Interviewer: The target is a probable cyclic pyranopterin monophosphate synthase, or possibly one domain of it: MSEDLTHTDEEGNVQMVDVGDKPDTARRAVARGEIQLQPSTIQSVRDDDIGKGNVLATARVGAVQAVKHTWETIPMCHQIPITNVETDFDLREDRITLEVAVETTGKTGCEMEALEGVTSGLNVIWDMVKAAEKDEDGQYPETSIGEVRVVTKRKRSLQ

The starting design is a 63-residue minibinder: MEPVEVTEEVLSMSKEELKKLAYRHYKEYLGVNNKGIHEAIDVLVDLSDDGNREKILRFIFGV

Folding the sequences together gives this model.
Amino acid sequence: MSEDLTHTDEEGNVQMVDVGDKPDTARRAVARGEIQLQPSTIQSVRDDDIGKGNVLATARVGAVQAVKHTWETIPMCHQIPITNVETDFDLREDRITLEVAVETTGKTGCEMEALEGVTSGLNVIWDMVKAAEKDEDGQYPETSIGEVRVVTKRKRSLQ
Amino acid sequence: MEPVEVTEEVLSMSKEELKKLAYRHYKEYLGVNNKGIHEAIDVLVDLSDDGNREKILRFIFGV
């Protein structure tokens, strides 16, 4: 719980606005992003033929860890009680899409956690496939992470 | 709730024991209990061997 803000009452005394009296709500946020890859690299991911190991399993674990640890990397995010994390990969011809849905109960939302899950999960994919994506100069001309956005946010009363 | 530490005891567990420990860790510490994360854990534990087990388990348990 953050420090309460204050106002002045009718006598001019400072009073705190007690945000701790707000009821907790169930909150859900979904974020999405994608990594563009060469089609041959995506086929290697499908075939489980990437030498560093299983790409999507590694990315899923990485995304869940990033969601949980968002408070350690984004200075203004508080530690929140995560109640669910779902990850969904969609392999297309030239990209992999990742959606991360995060649920919490509390007084603040969880869209930053969902965004961290997406970016970290996609970055794990990049690291796992980078040998296949490098050109002869060691650059990544065909690789990019993009289209990172919050897809939905909602809250629901627990009363 | 306490995170799992990757100790000598944990490193010596069978793959089946490690999967059960990881499922409990994710449910109780990380708040995640679903088929997707269980399947990912299974894949990573099954890939572990004497040469890479500690690294894989530290990644799974976030330590």

Where do they meet?

Designer: The site centres on a helical stretch of the target carrying A57, T58, R60, V61, G62, V64, Q65, K68 and H69. Around it lie strand residues T83, N84 and V85 and loop residues D48, G53, N54 and I82. The structures and binding changes I describe are all computed, not measured.

Interviewer: The first round is Y26S, in the binder's second helix, where the tyrosine rests against target V64 and hydrogen-bonds to Q65. What is the predicted effect on binding?

Designer: None. Serine makes no lasting contact, and binder I37 leaves target R60. However, binder L30 now reaches target V64 and Q65, and binder Y29 hydrogen-bonds to target H69, which may compensate. The starting design stays.

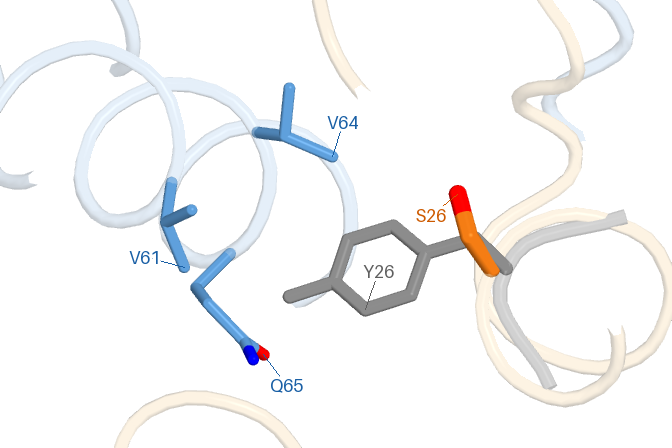
Y26S near target V61, V64 and Q65, with the old side chain gray, the new one orange and target residues blue. The close-ups each come from a single predicted structure, whose polar contacts are dashed; only those that persist from model to model count as bonds in the text.

Interviewer: L30, in the same helix, leans on target K68. Frankly, is L30V bad news for binding?

Designer: No, good news: predicted binding rises, and the edit is kept. Valine still touches K68, while binder I37 loses target R60, so the contacts don't explain the gain. Perhaps a shorter side chain fits more easily here.

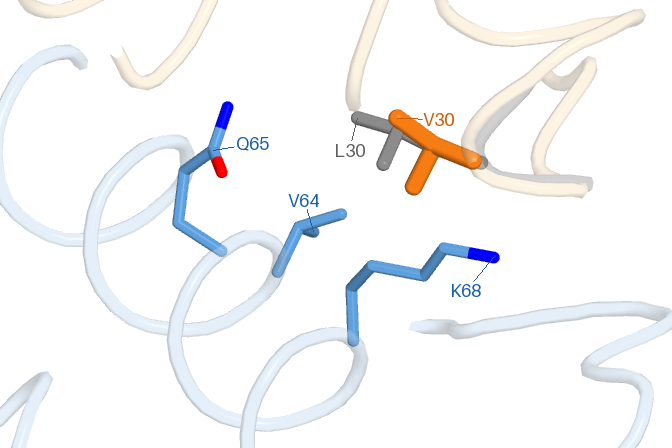
L30V beside target V64, Q65 and K68.

Interviewer: Assume P3R and A40S go in together. P3 is a loop residue with no regular target contact, and A40, in the third helix, lies against target A57 and R60. Is binding predicted to drop?

Designer: No, it's predicted to stay about level. The arginine hydrogen-bonds to target H69, and the serine keeps alanine's contacts while adding a hydrogen bond to R60. Such bonds may only repay the cost of taking polar groups out of water. Neither edit is kept.

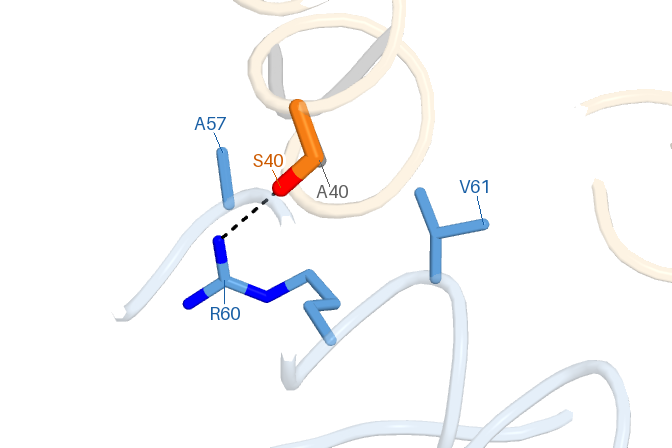
A40S beside target A57, R60 and V61.

Interviewer: Imagine only A40S, replacing that alanine against A57 and R60. How would affinity compare with the best design so far?

Designer: Predicted affinity is comparable. The bond to R60 appears again without a clear benefit, so serine seems small enough to be tolerated. Alanine stays.

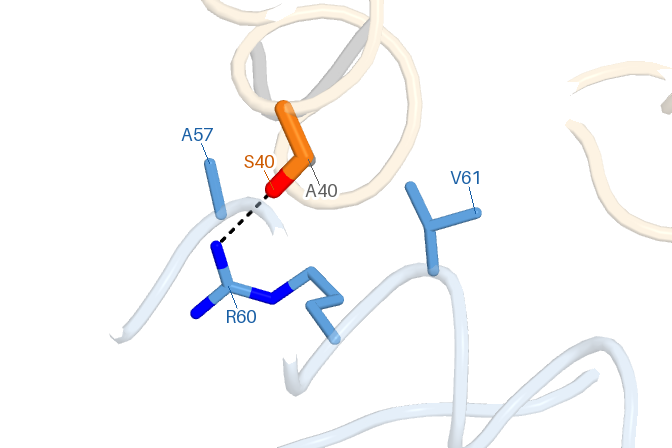
The single edit A40S with target A57, R60 and V61.

Interviewer: Further along that helix, V43 touches target N54 and A57, and L47 just grazes N54. In the model, do V43I and L47E together tighten or loosen the complex?

Designer: They tighten the modelled complex, and both carry forward. Isoleucine meets the same residues, perhaps filling the space better. Glutamate hydrogen-bonds to the N54 backbone, despite sitting near the target's negatively charged D48. The backbone of binder F59 also gains a bond to target Q65. I can't divide the credit between the edits.

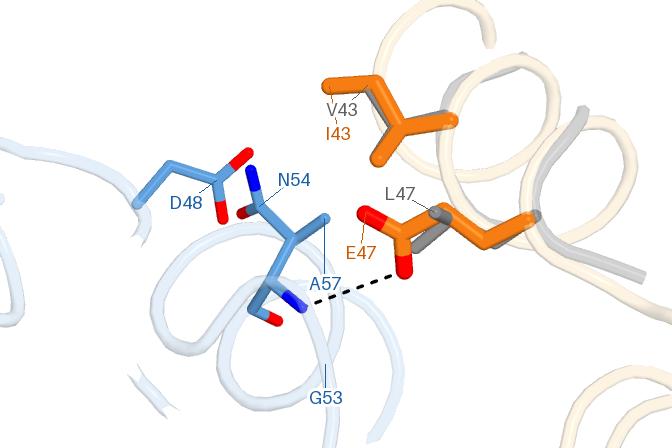
V43I and L47E with target D48, G53, N54 and A57.

Interviewer: The next round pairs G31A with I43Q. G31, in a binder loop, bonds backbone to backbone with target N84, and I43 covers target N54 and A57. A verdict on the predicted consequence?

Designer: Decline. Alanine loses that bond and only brushes target I82, T83 and N84, while glutamine retains just A57. Binder Y29 stops pressing against target K68, and binder N34 loses its bond to N84. Either edit could be responsible, and both are dropped.

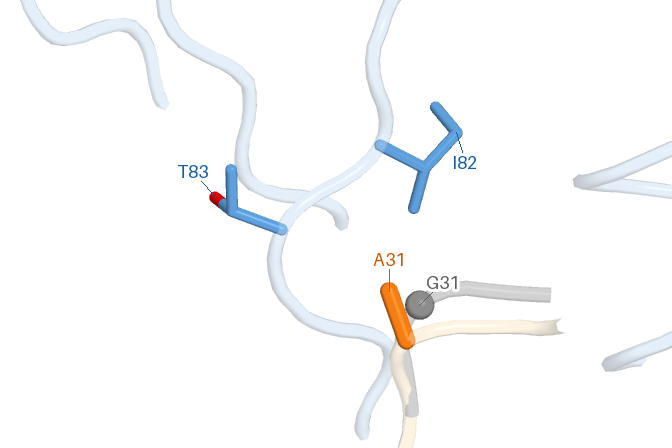
G31A near target I82 and T83.

Interviewer: Back to the alanine against target A57 and R60. Is A40V bad news?

Designer: Yes, predicted binding suffers badly, so alanine stays. The binder can't be placed reliably, which leaves no new contacts to describe. My inference is that branched valine needs more room than this spot offers.

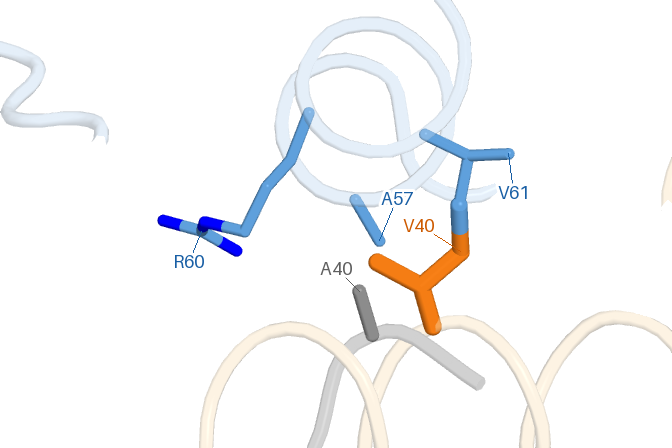
A40V with target A57, R60 and V61.

Interviewer: Suppose G31L alone replaces the glycine bonded to target N84. Is binding predicted to drop?

Designer: Yes, it's predicted to drop. The backbone bond goes, and leucine merely skims target K68, I82, T83 and N84. Binder V30 gains a backbone bond to K68, but binder Y29 loses its hold there and Y26 comes off target V64. Glycine stays; it probably lets the loop bend and approach the strand in a way that side chains hinder.

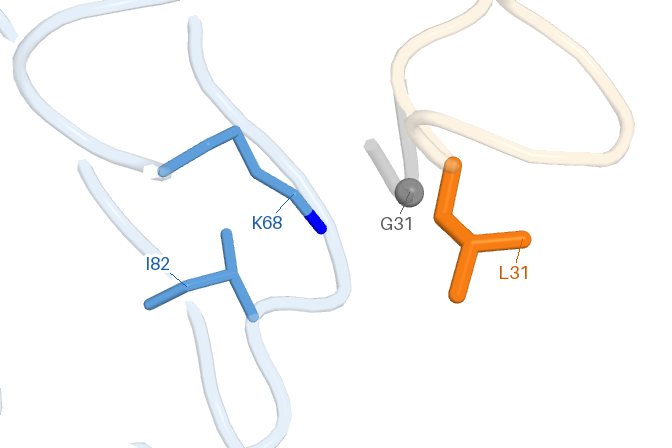
G31L near target K68 and I82.

Interviewer: L44, in the third helix, sits against target A57, T58 and V61. How would a version differing only by L44M compare?

Designer: Its expected affinity is roughly unchanged. Methionine covers the same residues, though binder F59 loses its backbone bond to target Q65. The patch seems to accept either similarly sized hydrophobic side chain. Leucine stays.

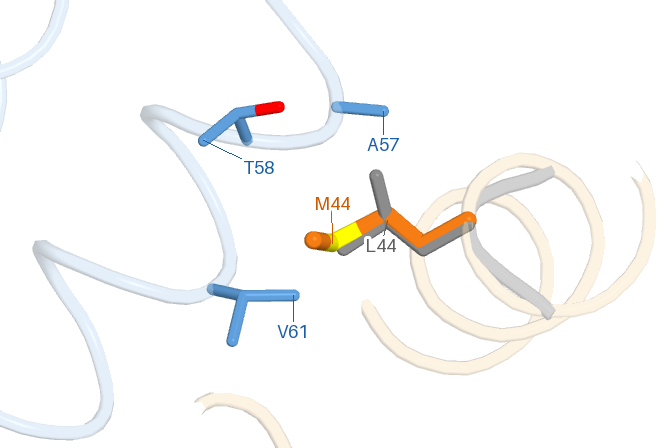
L44M against target A57, T58 and V61.

Interviewer: The binder's loop residue V32 nestles against target V64 and V85. Does V32N tighten or loosen the modelled complex?

Designer: It loosens it in the model, so valine stays. Asparagine keeps both contacts and even hydrogen-bonds to the V85 backbone. Burying a polar amide beside those valines probably costs more than the bond returns.

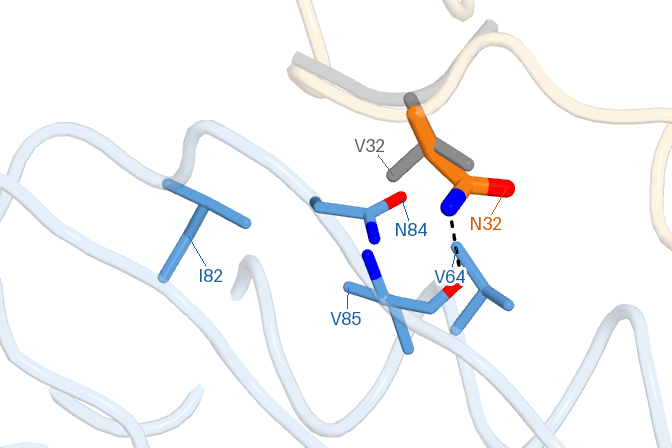
V32N among target V64, I82, N84 and V85.

Interviewer: H25, in the second helix, has no consistent contact with the target. Give me the predicted effect of H25Y.

Designer: Improvement. Tyrosine hydrogen-bonds to target Q65, plausibly because it reaches further than histidine. Binder F59 loses its backbone bond to that glutamine, but this becomes the best design so far.

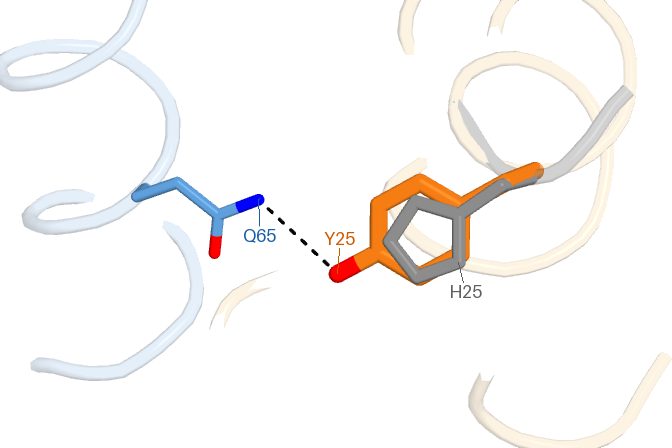
H25Y beside target Q65.

Interviewer: V30 rests on target K68. Is putting leucine back, with V30L, bad news?

Designer: Yes, computed binding suffers. Leucine still meets K68, and binder V32 picks up contact with target V64. But binder Y25 loses its bond to Q65, and Y29 no longer lies against K68. The longer side chain may disturb its neighbours, which fits the earlier preference for valine. Valine stays.

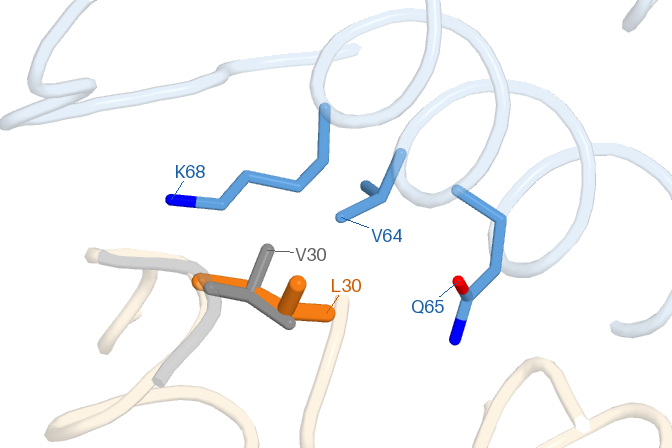
V30L with target V64, Q65 and K68.

Interviewer: Assume A40I replaces the alanine facing target A57 and R60. Is binding predicted to drop?

Designer: Yes, it's predicted to drop sharply, and the edit is discarded. No dependable bound arrangement emerges. Like valine, isoleucine branches close to the backbone and may crowd the target helix.

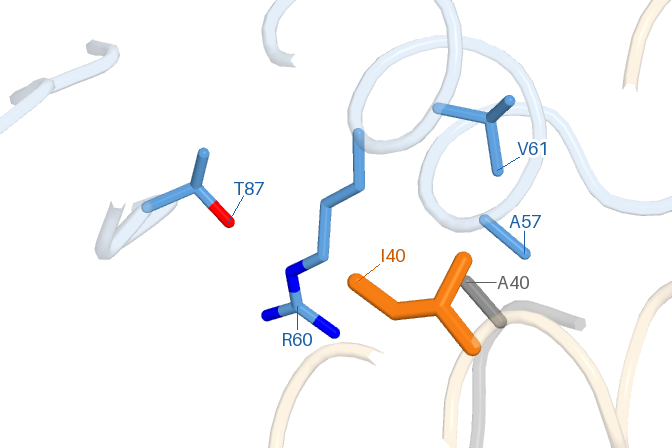
A40I with target A57, R60, V61 and T87.

Interviewer: Imagine A40Y at that same contact with A57 and R60. How would affinity compare with the best design so far?

Designer: Predicted affinity is far lower, again without a trustworthy placement. Tyrosine lacks that early branch, so bulk looks like the common problem. Alanine stays.

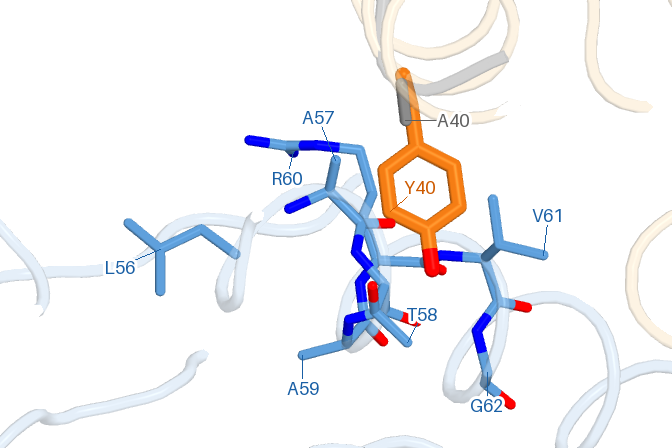
The A40Y variant laid onto the earlier design's pose, with target residues L56 through G62.

Interviewer: A40V comes up again, now with Y25 present and the alanine still against target A57 and R60. Tighter or looser?

Designer: The modelled complex is much looser, and its geometry is uncertain. Y25 apparently can't offset the presumed crowding, so alanine remains.

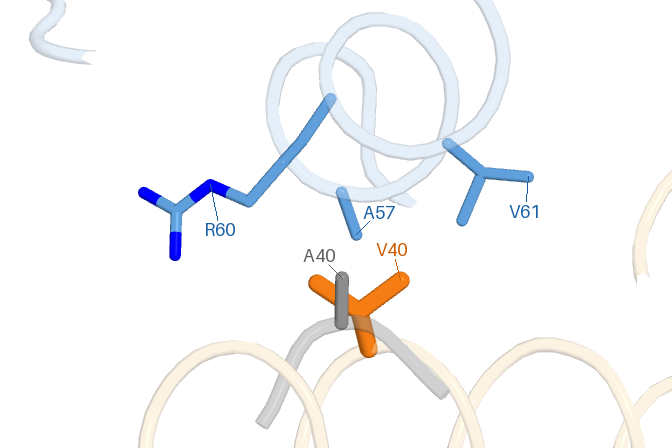
A40V shown beside target A57, R60 and V61.

Interviewer: Binder E47 touches target N54 and bonds to its backbone, close to the like charge of D48. A verdict on the predicted effect of E47Q?

Designer: None. Glutamine keeps the backbone bond and removes the charge pairing, but no longer rests against N54. Those changes may cancel, or the repulsion may matter little. Glutamate stays.

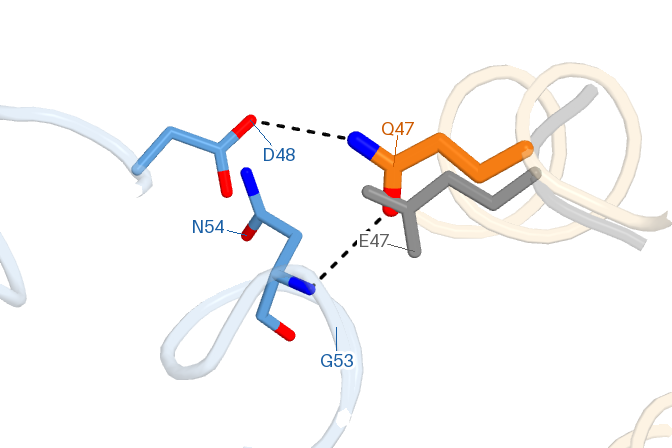
E47Q near target D48, G53 and N54.

Interviewer: Now combine V30L and E47Q, replacing the valine on target K68 and the glutamate on target N54. Is that bad news?

Designer: Yes, predicted binding suffers greatly. Leucine still touches K68, and glutamine bonds to both D48 and the N54 backbone. As with V30L alone, binder V32 gains target V64 while Y25 loses its bond to Q65. The fall is larger than the single edits suggest, and the contacts don't explain why. Neither is kept.

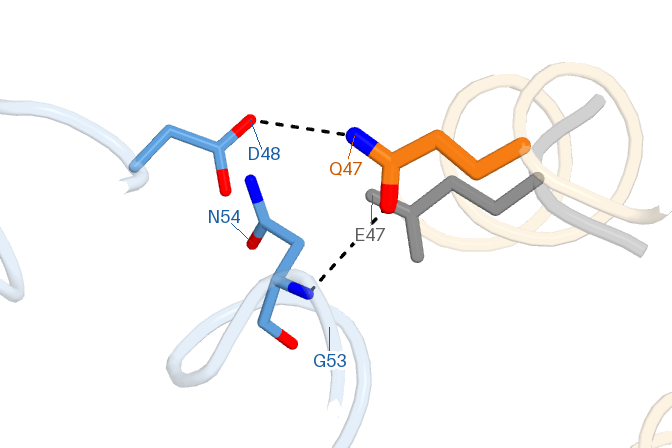
E47Q from the paired edit, with target D48, G53 and N54.

Interviewer: Which design comes out best overall?

Designer: The one carrying H25Y, L30V, V43I and L47E. It is predicted to bind far better than the start, with a confidently modelled interface.

Its sequence is: MEPVEVTEEVLSMSKEELKKLAYRYYKEYVGVNNKGIHEAIDILVDESDDGNREKILRFIFGV

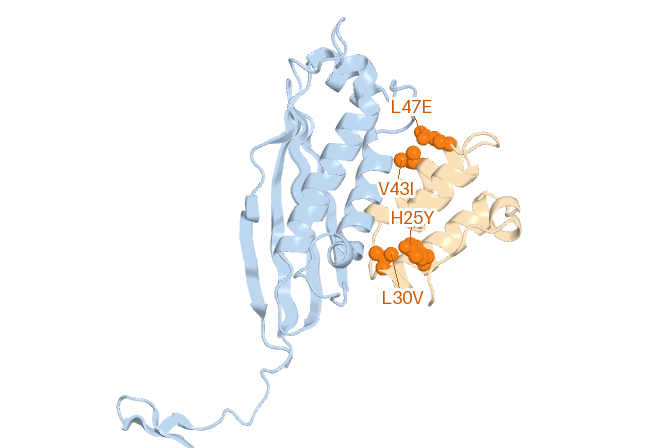
The final complex, with the target pale blue, the binder pale orange and side chains that differ from the start as orange spheres.

Interviewer: So what does this target want from a binder?

Designer: The predictions favor a hydrophobic face over the target's stretch from N54 to V64, supplied by binder I37, A40, I43, L44 and F59. Position 40 needs to be small, alanine or serine, while 44 accepts leucine or methionine. Isoleucine at 43 and glutamate at 47 are favored as a pair.

Around target Q65 and K68, they favor tyrosine at binder position 25 and valine at 30. Binder Y26, Y29 and the I60 backbone also bond there, though serine can replace Y26. Along the target strand, they favor glycine at 31 and nonpolar valine at 32, with binder N34 bonding to target N84 and V85.

They argue most strongly against bulk at 40 and against combining leucine at 30 with glutamine at 47. Leucine alone at 30 or 31 and asparagine at 32 are also disfavored. An added hydrogen bond doesn't reliably improve predicted binding, since the side chain also has to suit the space and polarity around it.